The target is a STAS domain-containing protein from Methylophilus.

Target sequence: MINTNEARCALTFSGELNIYNVAETLAQIKAEMSKTLPIYVDLSEVDEADAAGLQILMAIRLHTLSHGLAFQLENPSEAVMALIELSDMAGFFGVTQVLTDIAA

Starting minibinder sequence: PKVIEVEDPGIEFVWLDPDDEEDREALEELKEEYDVVSERSKKGKNVRTYVFRGKDDDDEDILVVVIVYDGKDREPVDEYFDLLRELVFDN

Here is the predicted structure of the unmutated complex.
Amino acid sequence: MINTNEARCALTFSGELNIYNVAETLAQIKAEMSKTLPIYVDLSEVDEADAAGLQILMAIRLHTLSHGLAFQLENPSEAVMALIELSDMAGFFGVTQVLTDIAA
Amino acid sequence: PKVIEVEDPGIEFVWLDPDDEEDREALEELKEEYDVVSERSKKGKNVRTYVFRGKDDDDEDILVVVIVYDGKDREPVDEYFDLLRELVFDN
Repeated sequence: MINTNEARCALTFSGELNIYNVAETLAQIKAEMSKTLPIYVDLSEVDEADAAGLQILMAIRLHTLSHGLAFQLENPSEAVMALIELSDMAGFFGVTQVLTDIAA
Repeated sequence: PKVIEVEDPGIEFVWLDPDDEEDREALEELKEEYDVVSERSKKGKNVRTYVFRGKDDDDEDILVVVIVYDGKDREPVDEYFDLLRELVFDN
């Protein structure tokens, strides 16, 4: 049996998630987003995120909640994790095992 | 202003037009009522973004995620919110 992990929806983003590229990003999401498969969001190449980027990620998570799909953020950058932690959304995104230890 | 409201969890996605007086007042009200968790802008860009956290009228946690966009071409914001609404509600 060959398991290729193609039984999941993988969304991969890169660069900055901001208002200037968000419409193109959302169009891609709508074209690729599954209503039946687990959704995995690969953030390893995302250098910066602002509130528009957060809105996109939250909208994806809300989509998975409404369709009963598994959801996971993969490889979030320090910038993305900082924003998630500052907004206290770690539980919402299910990233309890990838929390950064920020000594402040 | 464009607003998407979600309950459980309490979330608002907001776009404000800085050329609109009511939208400018709404932003100032948010700053007075909620804690600013994040405020970001990029030099040379026509956008400022905010994340606010606080309590709604029912004393329940709420997160308000705001984009203030002052670009001359407003079509990208309109497309953005149409797509965002479709993704959230998937109707």

All structures and shifts in binding described here were computed, not measured.

## Design 1: Y80H

Y80, on the binder's second helix, lay against target V22, L26 and Q55 and hydrogen-bonded to Q55. With Y80H, predicted binding was improved over the start, and this design became the incumbent.

H80 kept the hydrogen bond and touched target I19, V22, A52 and I56, while nearby binder L84 gained contact with target I56. The smaller ring may have let the helix settle against this nonpolar patch while still offering the glutamine a polar partner.

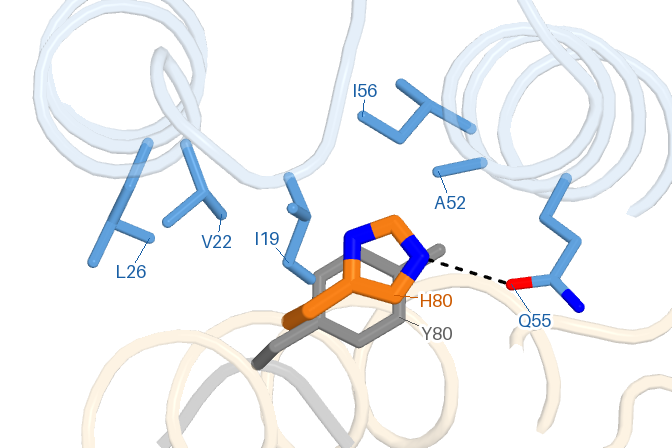
Y80H, with the old side chain in gray, the new one in orange, and target I19, V22, L26, A52, Q55 and I56 in blue. Dashes in these pictures mark polar contacts in a single prediction; a bond that most other predictions lack is treated as absent in the text.

## Design 2: L63I+H80E

Binder L63, on strand 5, touched target M58, S87 and M89, while H80 occupied the patch around target V22. L63I+H80E was far inferior to the incumbent by the score.

The binder could not be placed reliably. A carboxylate among nonpolar residues is a plausible cause, since burying a charge is costly, but the isoleucine may have contributed.

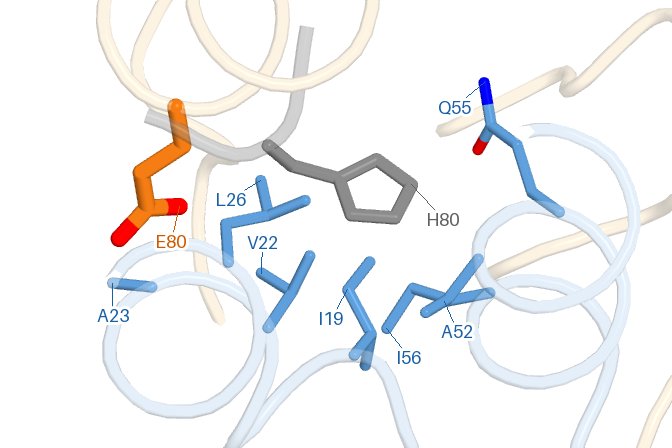
H80E among target I19, V22, L26, A52, Q55 and I56.

## Design 3: Y69W+L84N

Y69W+L84N replaced a strand 5 tyrosine touching target I19 and Y20, and a helix 2 leucine touching target Q55 and I56. Predicted affinity decreased sharply.

No dependable model of the complex emerged. Asparagine may have been too polar for the leucine's place, or tryptophan too bulky for the tyrosine's.

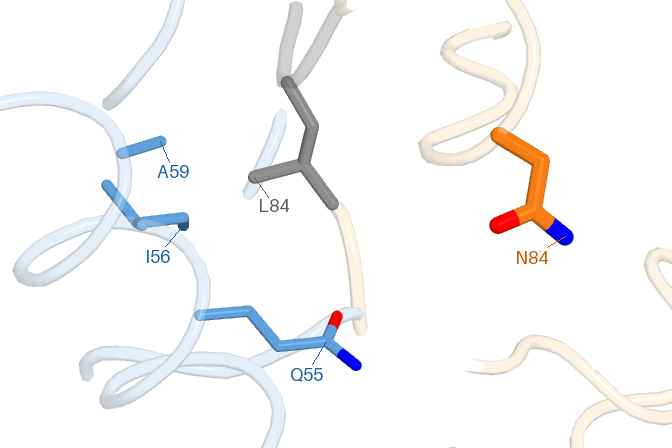
L84N, overlaid on the incumbent's pose, beside target Q55, I56 and A59.

## Design 4: L83M

On helix 2, binder L83 rested against target L26 and I29. The single change L83M underperformed the incumbent in silico.

M83 still met target L26 but touched A27 instead of I29. Branched leucine probably filled this spot better than the more flexible methionine.

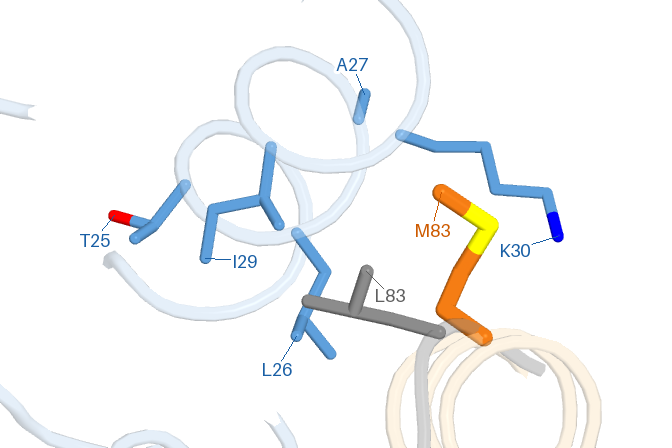
L83M near target L26, A27, I29 and K30.

## Design 5: N46L+R53K

Binder loop residue N46 only grazed target Y20, as strand 4 residue R53 did target S87 and D88. N46L+R53K left predicted binding essentially unchanged, and the incumbent stayed.

L46 remained peripheral, while K53 formed a salt bridge with target D88. Such pairs often bring little when water competes for both charges, which may apply here.

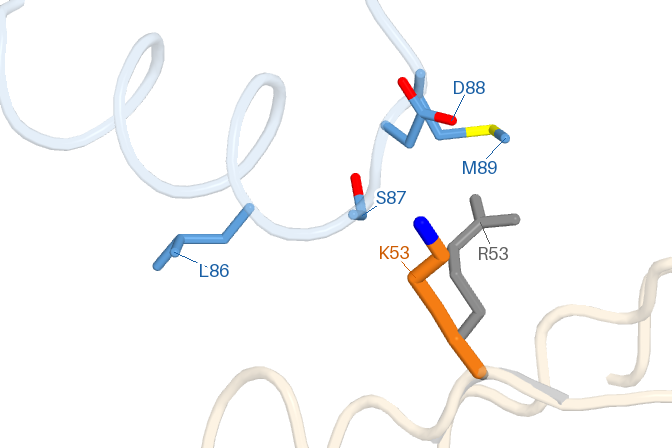
R53K beside target L86, S87, D88 and M89.

## Design 6: L87A

Binder L87, late in helix 2, contacted target I29 and A59. Predicted affinity was much lower with L87A.

A87 lost both contacts and merely brushed target H63. Along the same helix, H80 lost target I56 and binder L83 lost target I29. Because the change came alone, it suggests that the leucine's nonpolar bulk anchored the helix.

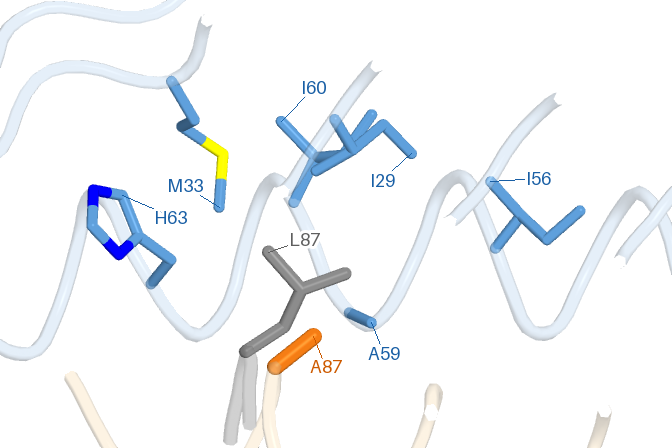
L87A facing target I29, M33, A59, I60 and H63.

## Design 7: V65L+D90G

Binder V65, on strand 5, touched target A51, L54 and Q55, with a backbone hydrogen bond to Q55. D90, near the chain's end, hardly reached target K35 and H67. V65L+D90G outperformed the incumbent in silico and replaced it, carrying Y80H along.

The leucine kept target L54, Q55 and the hydrogen bond but lost A51, and G90 stayed marginal. These contacts do not explain the gain, and neither change can be credited alone.

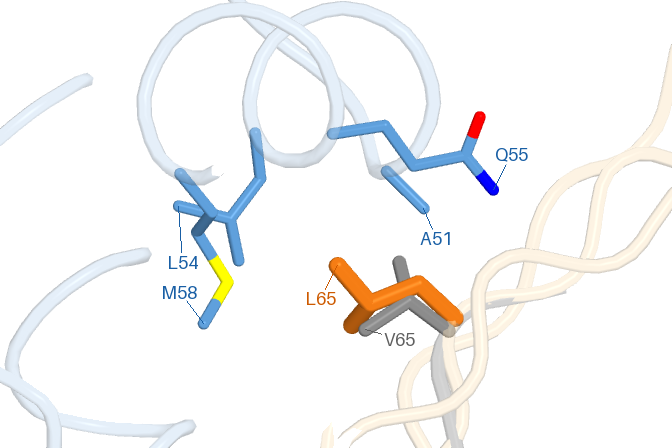
V65L against target A51, L54, Q55 and M58.

## Design 8: V37I+L65I

V37I+L65I altered a strand 3 valine touching target L86 and the newly installed leucine on target L54 and Q55. Predicted binding was reduced relative to the incumbent.

I37 kept its partner. I65 retained target Q55 and the backbone hydrogen bond but traded L54 for A51 and M58. Branching next to the backbone may suit this site less well, although V37I could share the blame.

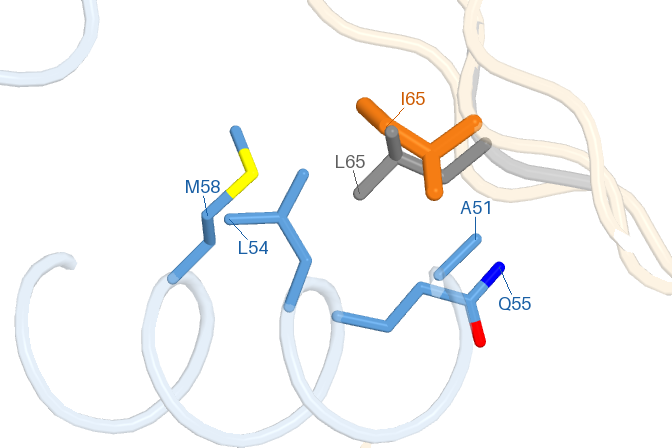
L65I with target A51, L54, Q55 and M58.

## Design 9: P9Y+V47T

In two binder loops, P9 touched target F92, and V47 lay against target Y20 with a backbone hydrogen bond to it. Predicted affinity increased with P9Y+V47T, and both changes joined the incumbent.

Y9 spread across target L62, L65 and F92. T47 kept the backbone bond and touched target I19, while binder K42 lost its salt bridge to target E48 and gained a backbone hydrogen bond with Y20. An aromatic ring covering more nonpolar surface is an appealing explanation, but the rearranged loop contacts could matter too.

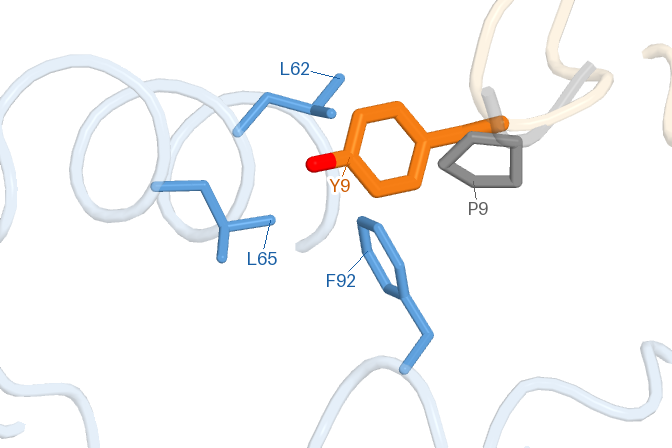
P9Y beside target L62, L65 and F92.

## Design 10: L63M+L65F

L63M+L65F changed two strand 5 leucines, the first contacting target M58, S87 and M89, the second target L54 and Q55. By the score, this design was inferior to the incumbent.

F65 extended to target M58 and S87, while M63 lost M58 and binder T49 lost its hydrogen bond to target D50. The ring may have won its extra reach by displacing neighbours.

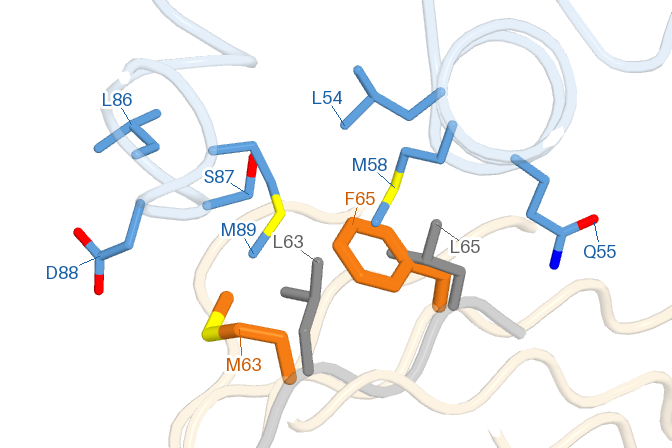
L63M+L65F near target L54, Q55, M58, S87 and M89.

## Design 11: S38G+S41D

Binder S38, on strand 3, had only glancing contact with target L83, as did loop residue S41 with target Y20. S38G+S41D underperformed by a wide margin in silico.

G38 skimmed target L86, and D41 had no stable partner. Binder V37 lost target L86, and Y9 lost target F92. The serines' own contacts do not explain so large a drop; perhaps glycine loosened the strand or the new charge disturbed the loop.

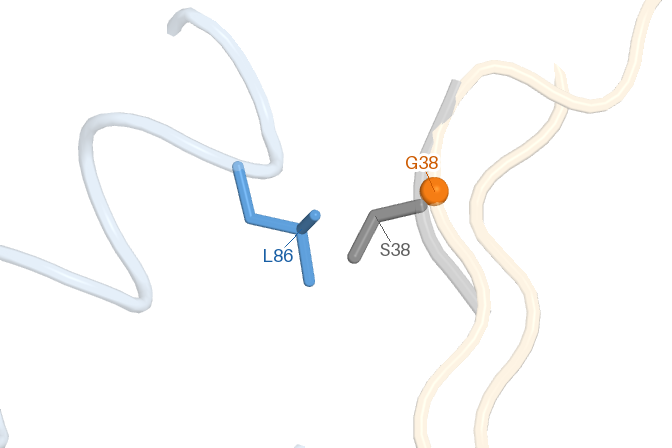
S38G near target L86, with the old binder overlaid on the new pose.

## Design 12: R40E+V88I

Binder R40, on strand 3, hydrogen-bonded to the backbone of target A49 and touched D50. On helix 2, V88 met target A59 and L62. Predicted affinity stayed about level with R40E+V88I, and neither change was kept.

E40 lost the hydrogen bond but still touched target D50, and I88 kept the valine's partners. Both sites seemed tolerant, unless opposing effects cancelled.

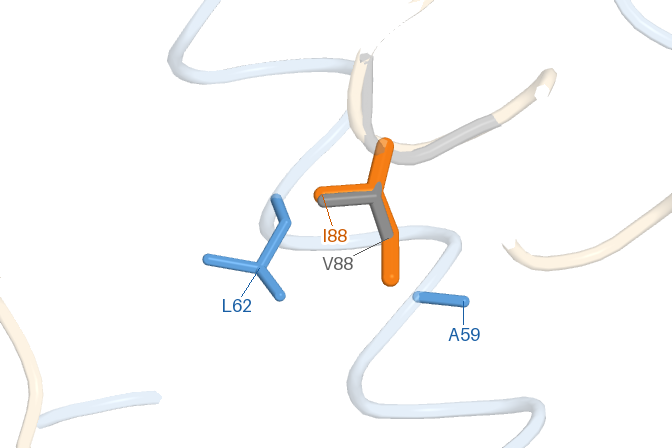
V88I against target A59 and L62.

## Design 13: K45L+L65A

K45L+L65A replaced a loop lysine lying on target Y20 and the strand 5 leucine on target L54 and Q55. Predicted binding was greatly reduced.

L45 still touched target Y20. A65 kept target Q55 and the backbone hydrogen bond but no longer reached L54. A gap in the central packing is a likely cause, though the lysine's loss was not tested separately.

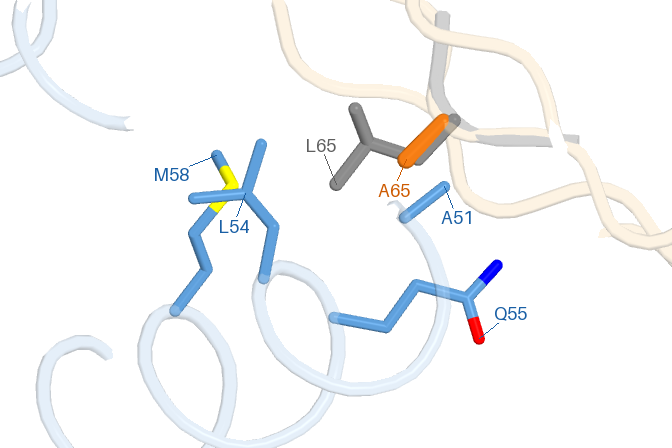
L65A facing target A51, L54, Q55 and M58.

## Design 14: W15N+I67L

Binder W15, on strand 2, touched target Q55, and I67, on strand 5, touched target I19, A52 and Q55. W15N+I67L roughly matched the incumbent in silico and did not replace it.

N15 scarcely reached target Q55, whereas L67 kept the isoleucine's partners and added target A51. Either the tryptophan contributed little or the leucine made up for its loss.

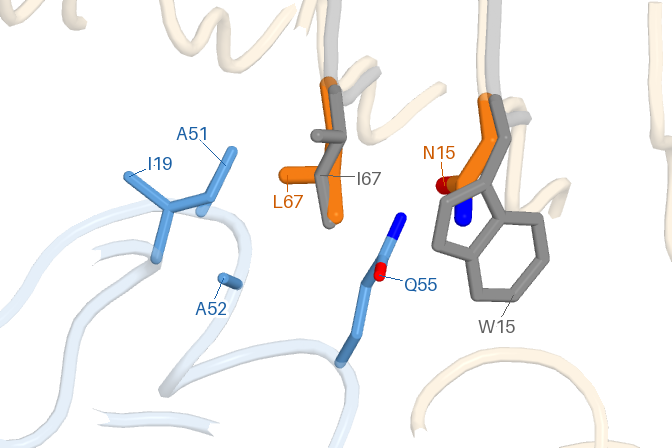
W15N+I67L with target I19, A51, A52 and Q55.

## Design 15: K45Y+L65Y

K45Y+L65Y put tyrosines in place of the lysine on target Y20 and the leucine on target L54 and Q55. The design was markedly inferior by the score.

Y45 stayed on target Y20. Y65 touched target L54 and S87 but lost Q55, including the backbone hydrogen bond. A long ring with a polar tip may have pushed strand 5 out of position, although K45Y cannot be cleared.

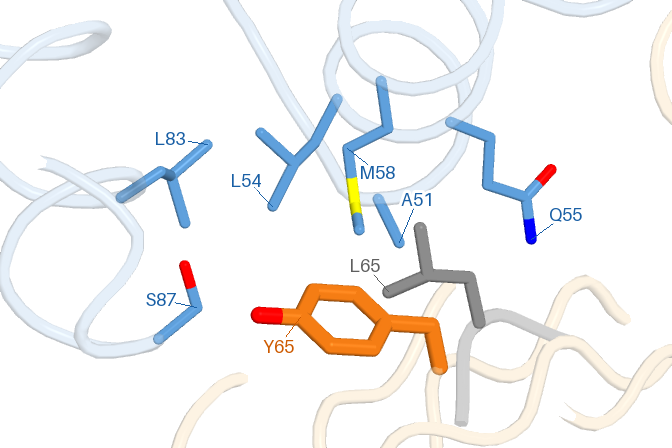
L65Y among target A51, L54, Q55, M58, L83 and S87.

## Design 16: S41G

Binder S41 sat in a loop, only just reaching target Y20. Predicted binding was effectively unchanged by S41G, so the serine stayed.

G41 was equally peripheral, suggesting that the serine side chain mattered little. The drop in design 11 therefore more likely came from S38G, the added aspartate, or both.

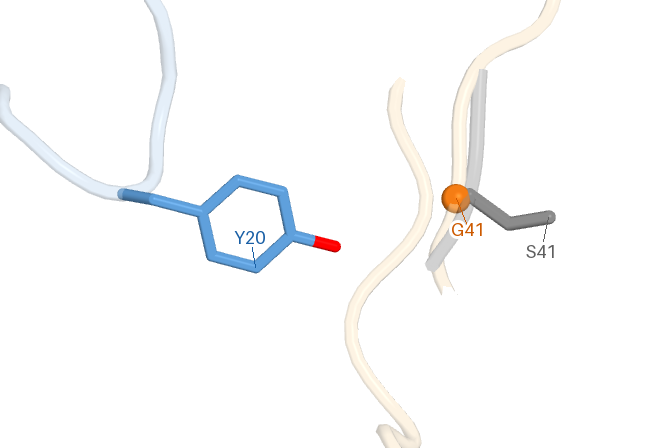
S41G near target Y20.

## Design 17: I11Y+R53Q

Binder I11, on strand 2, contacted target M58 and F92, while R53 hydrogen-bonded to the backbone of target L86 and touched S87. I11Y+R53Q was comparable to the incumbent by the score and was not adopted.

Y11 added target M89, but Q53 lost the hydrogen bond and only brushed target S87 and D88. A packing gain may have offset a polar loss, or both may have been minor.

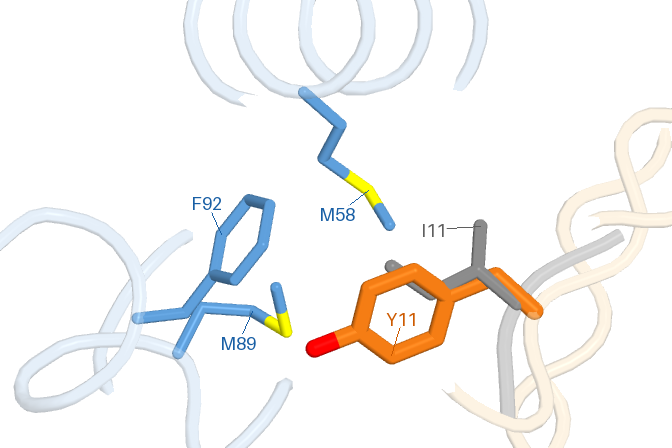
I11Y beside target M58, M89 and F92.

## Design 18: L65F+L83F

L65F+L83F enlarged the strand 5 leucine on target L54 and Q55 and the helix 2 leucine on target L26 and I29. Predicted affinity was far lower than the incumbent's.

Both rings kept those partners, with F65 adding target M58 and M89, and F83 adding target K30. However, binder F13 lost target A59, W15 lost target Q55, and K42 lost its backbone bond with target Y20. The added bulk probably disturbed the fit elsewhere.

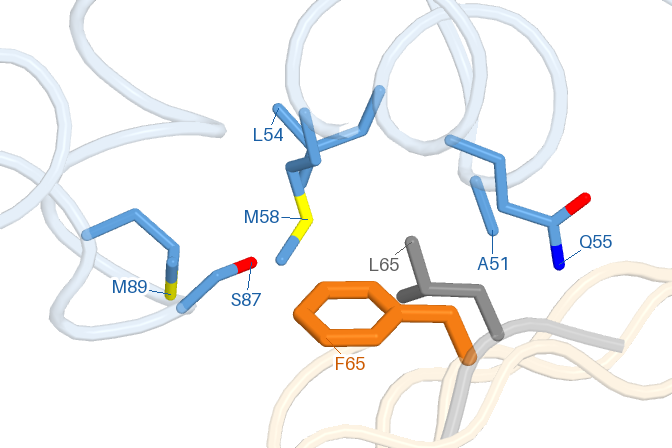
L65F among target A51, L54, Q55, M58, S87 and M89.

## What this target wants from a binder

The best overall was design 9, carrying P9Y+V47T+V65L+Y80H+D90G. Its predicted affinity was much higher than the starting binder's, and its interface was modelled with confidence.

Final sequence: PKVIEVEDYGIEFVWLDPDDEEDREALEELKEEYDVVSERSKKGKNTRTYVFRGKDDDDEDILVLVIVYDGKDREPVDEHFDLLRELVFGN

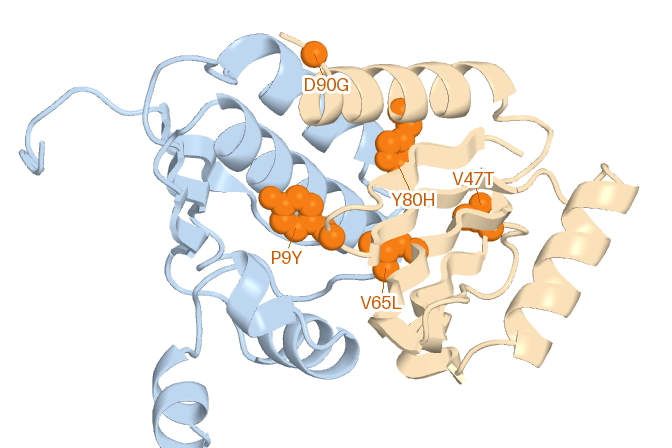
The final complex, with the target in pale blue, the binder in pale orange, and side chains that differ from the start as orange spheres.

The predictions favored closely fitted nonpolar side chains along the target helix spanning A51 to L62. Binder I11, F13, L63, L65 and I67 supplied these from the strands, and L83, L84, L87 and V88 from helix 2, which also covered target L26 and I29. Single changes gave the clearest preferences: histidine over tyrosine at binder position 80, leucine over methionine at 83, and leucine far over alanine at 87. At binder position 65, designs with leucine fared best, though every comparison included a second change.

At the edges, the favored design placed aromatic Y9 over target L62, L65 and F92, and small, polar T47 beside target I19 and Y20, a pair tested only together. It also preserved backbone hydrogen bonds with target Y20 and Q55. Binder positions 15, 40, 46 and 53 appeared more forgiving, and an added salt bridge to target D88 brought no evident benefit.

The predictions argued against shrinking binder L87. Less certainly, because the changes were paired, they also disfavored alanine or aromatic rings at 65, phenylalanine at 83, negative charge at 80, asparagine at 84, and glycine at 38 combined with aspartate at 41. Overall, they favored side chains that filled the available space without dislodging their neighbours.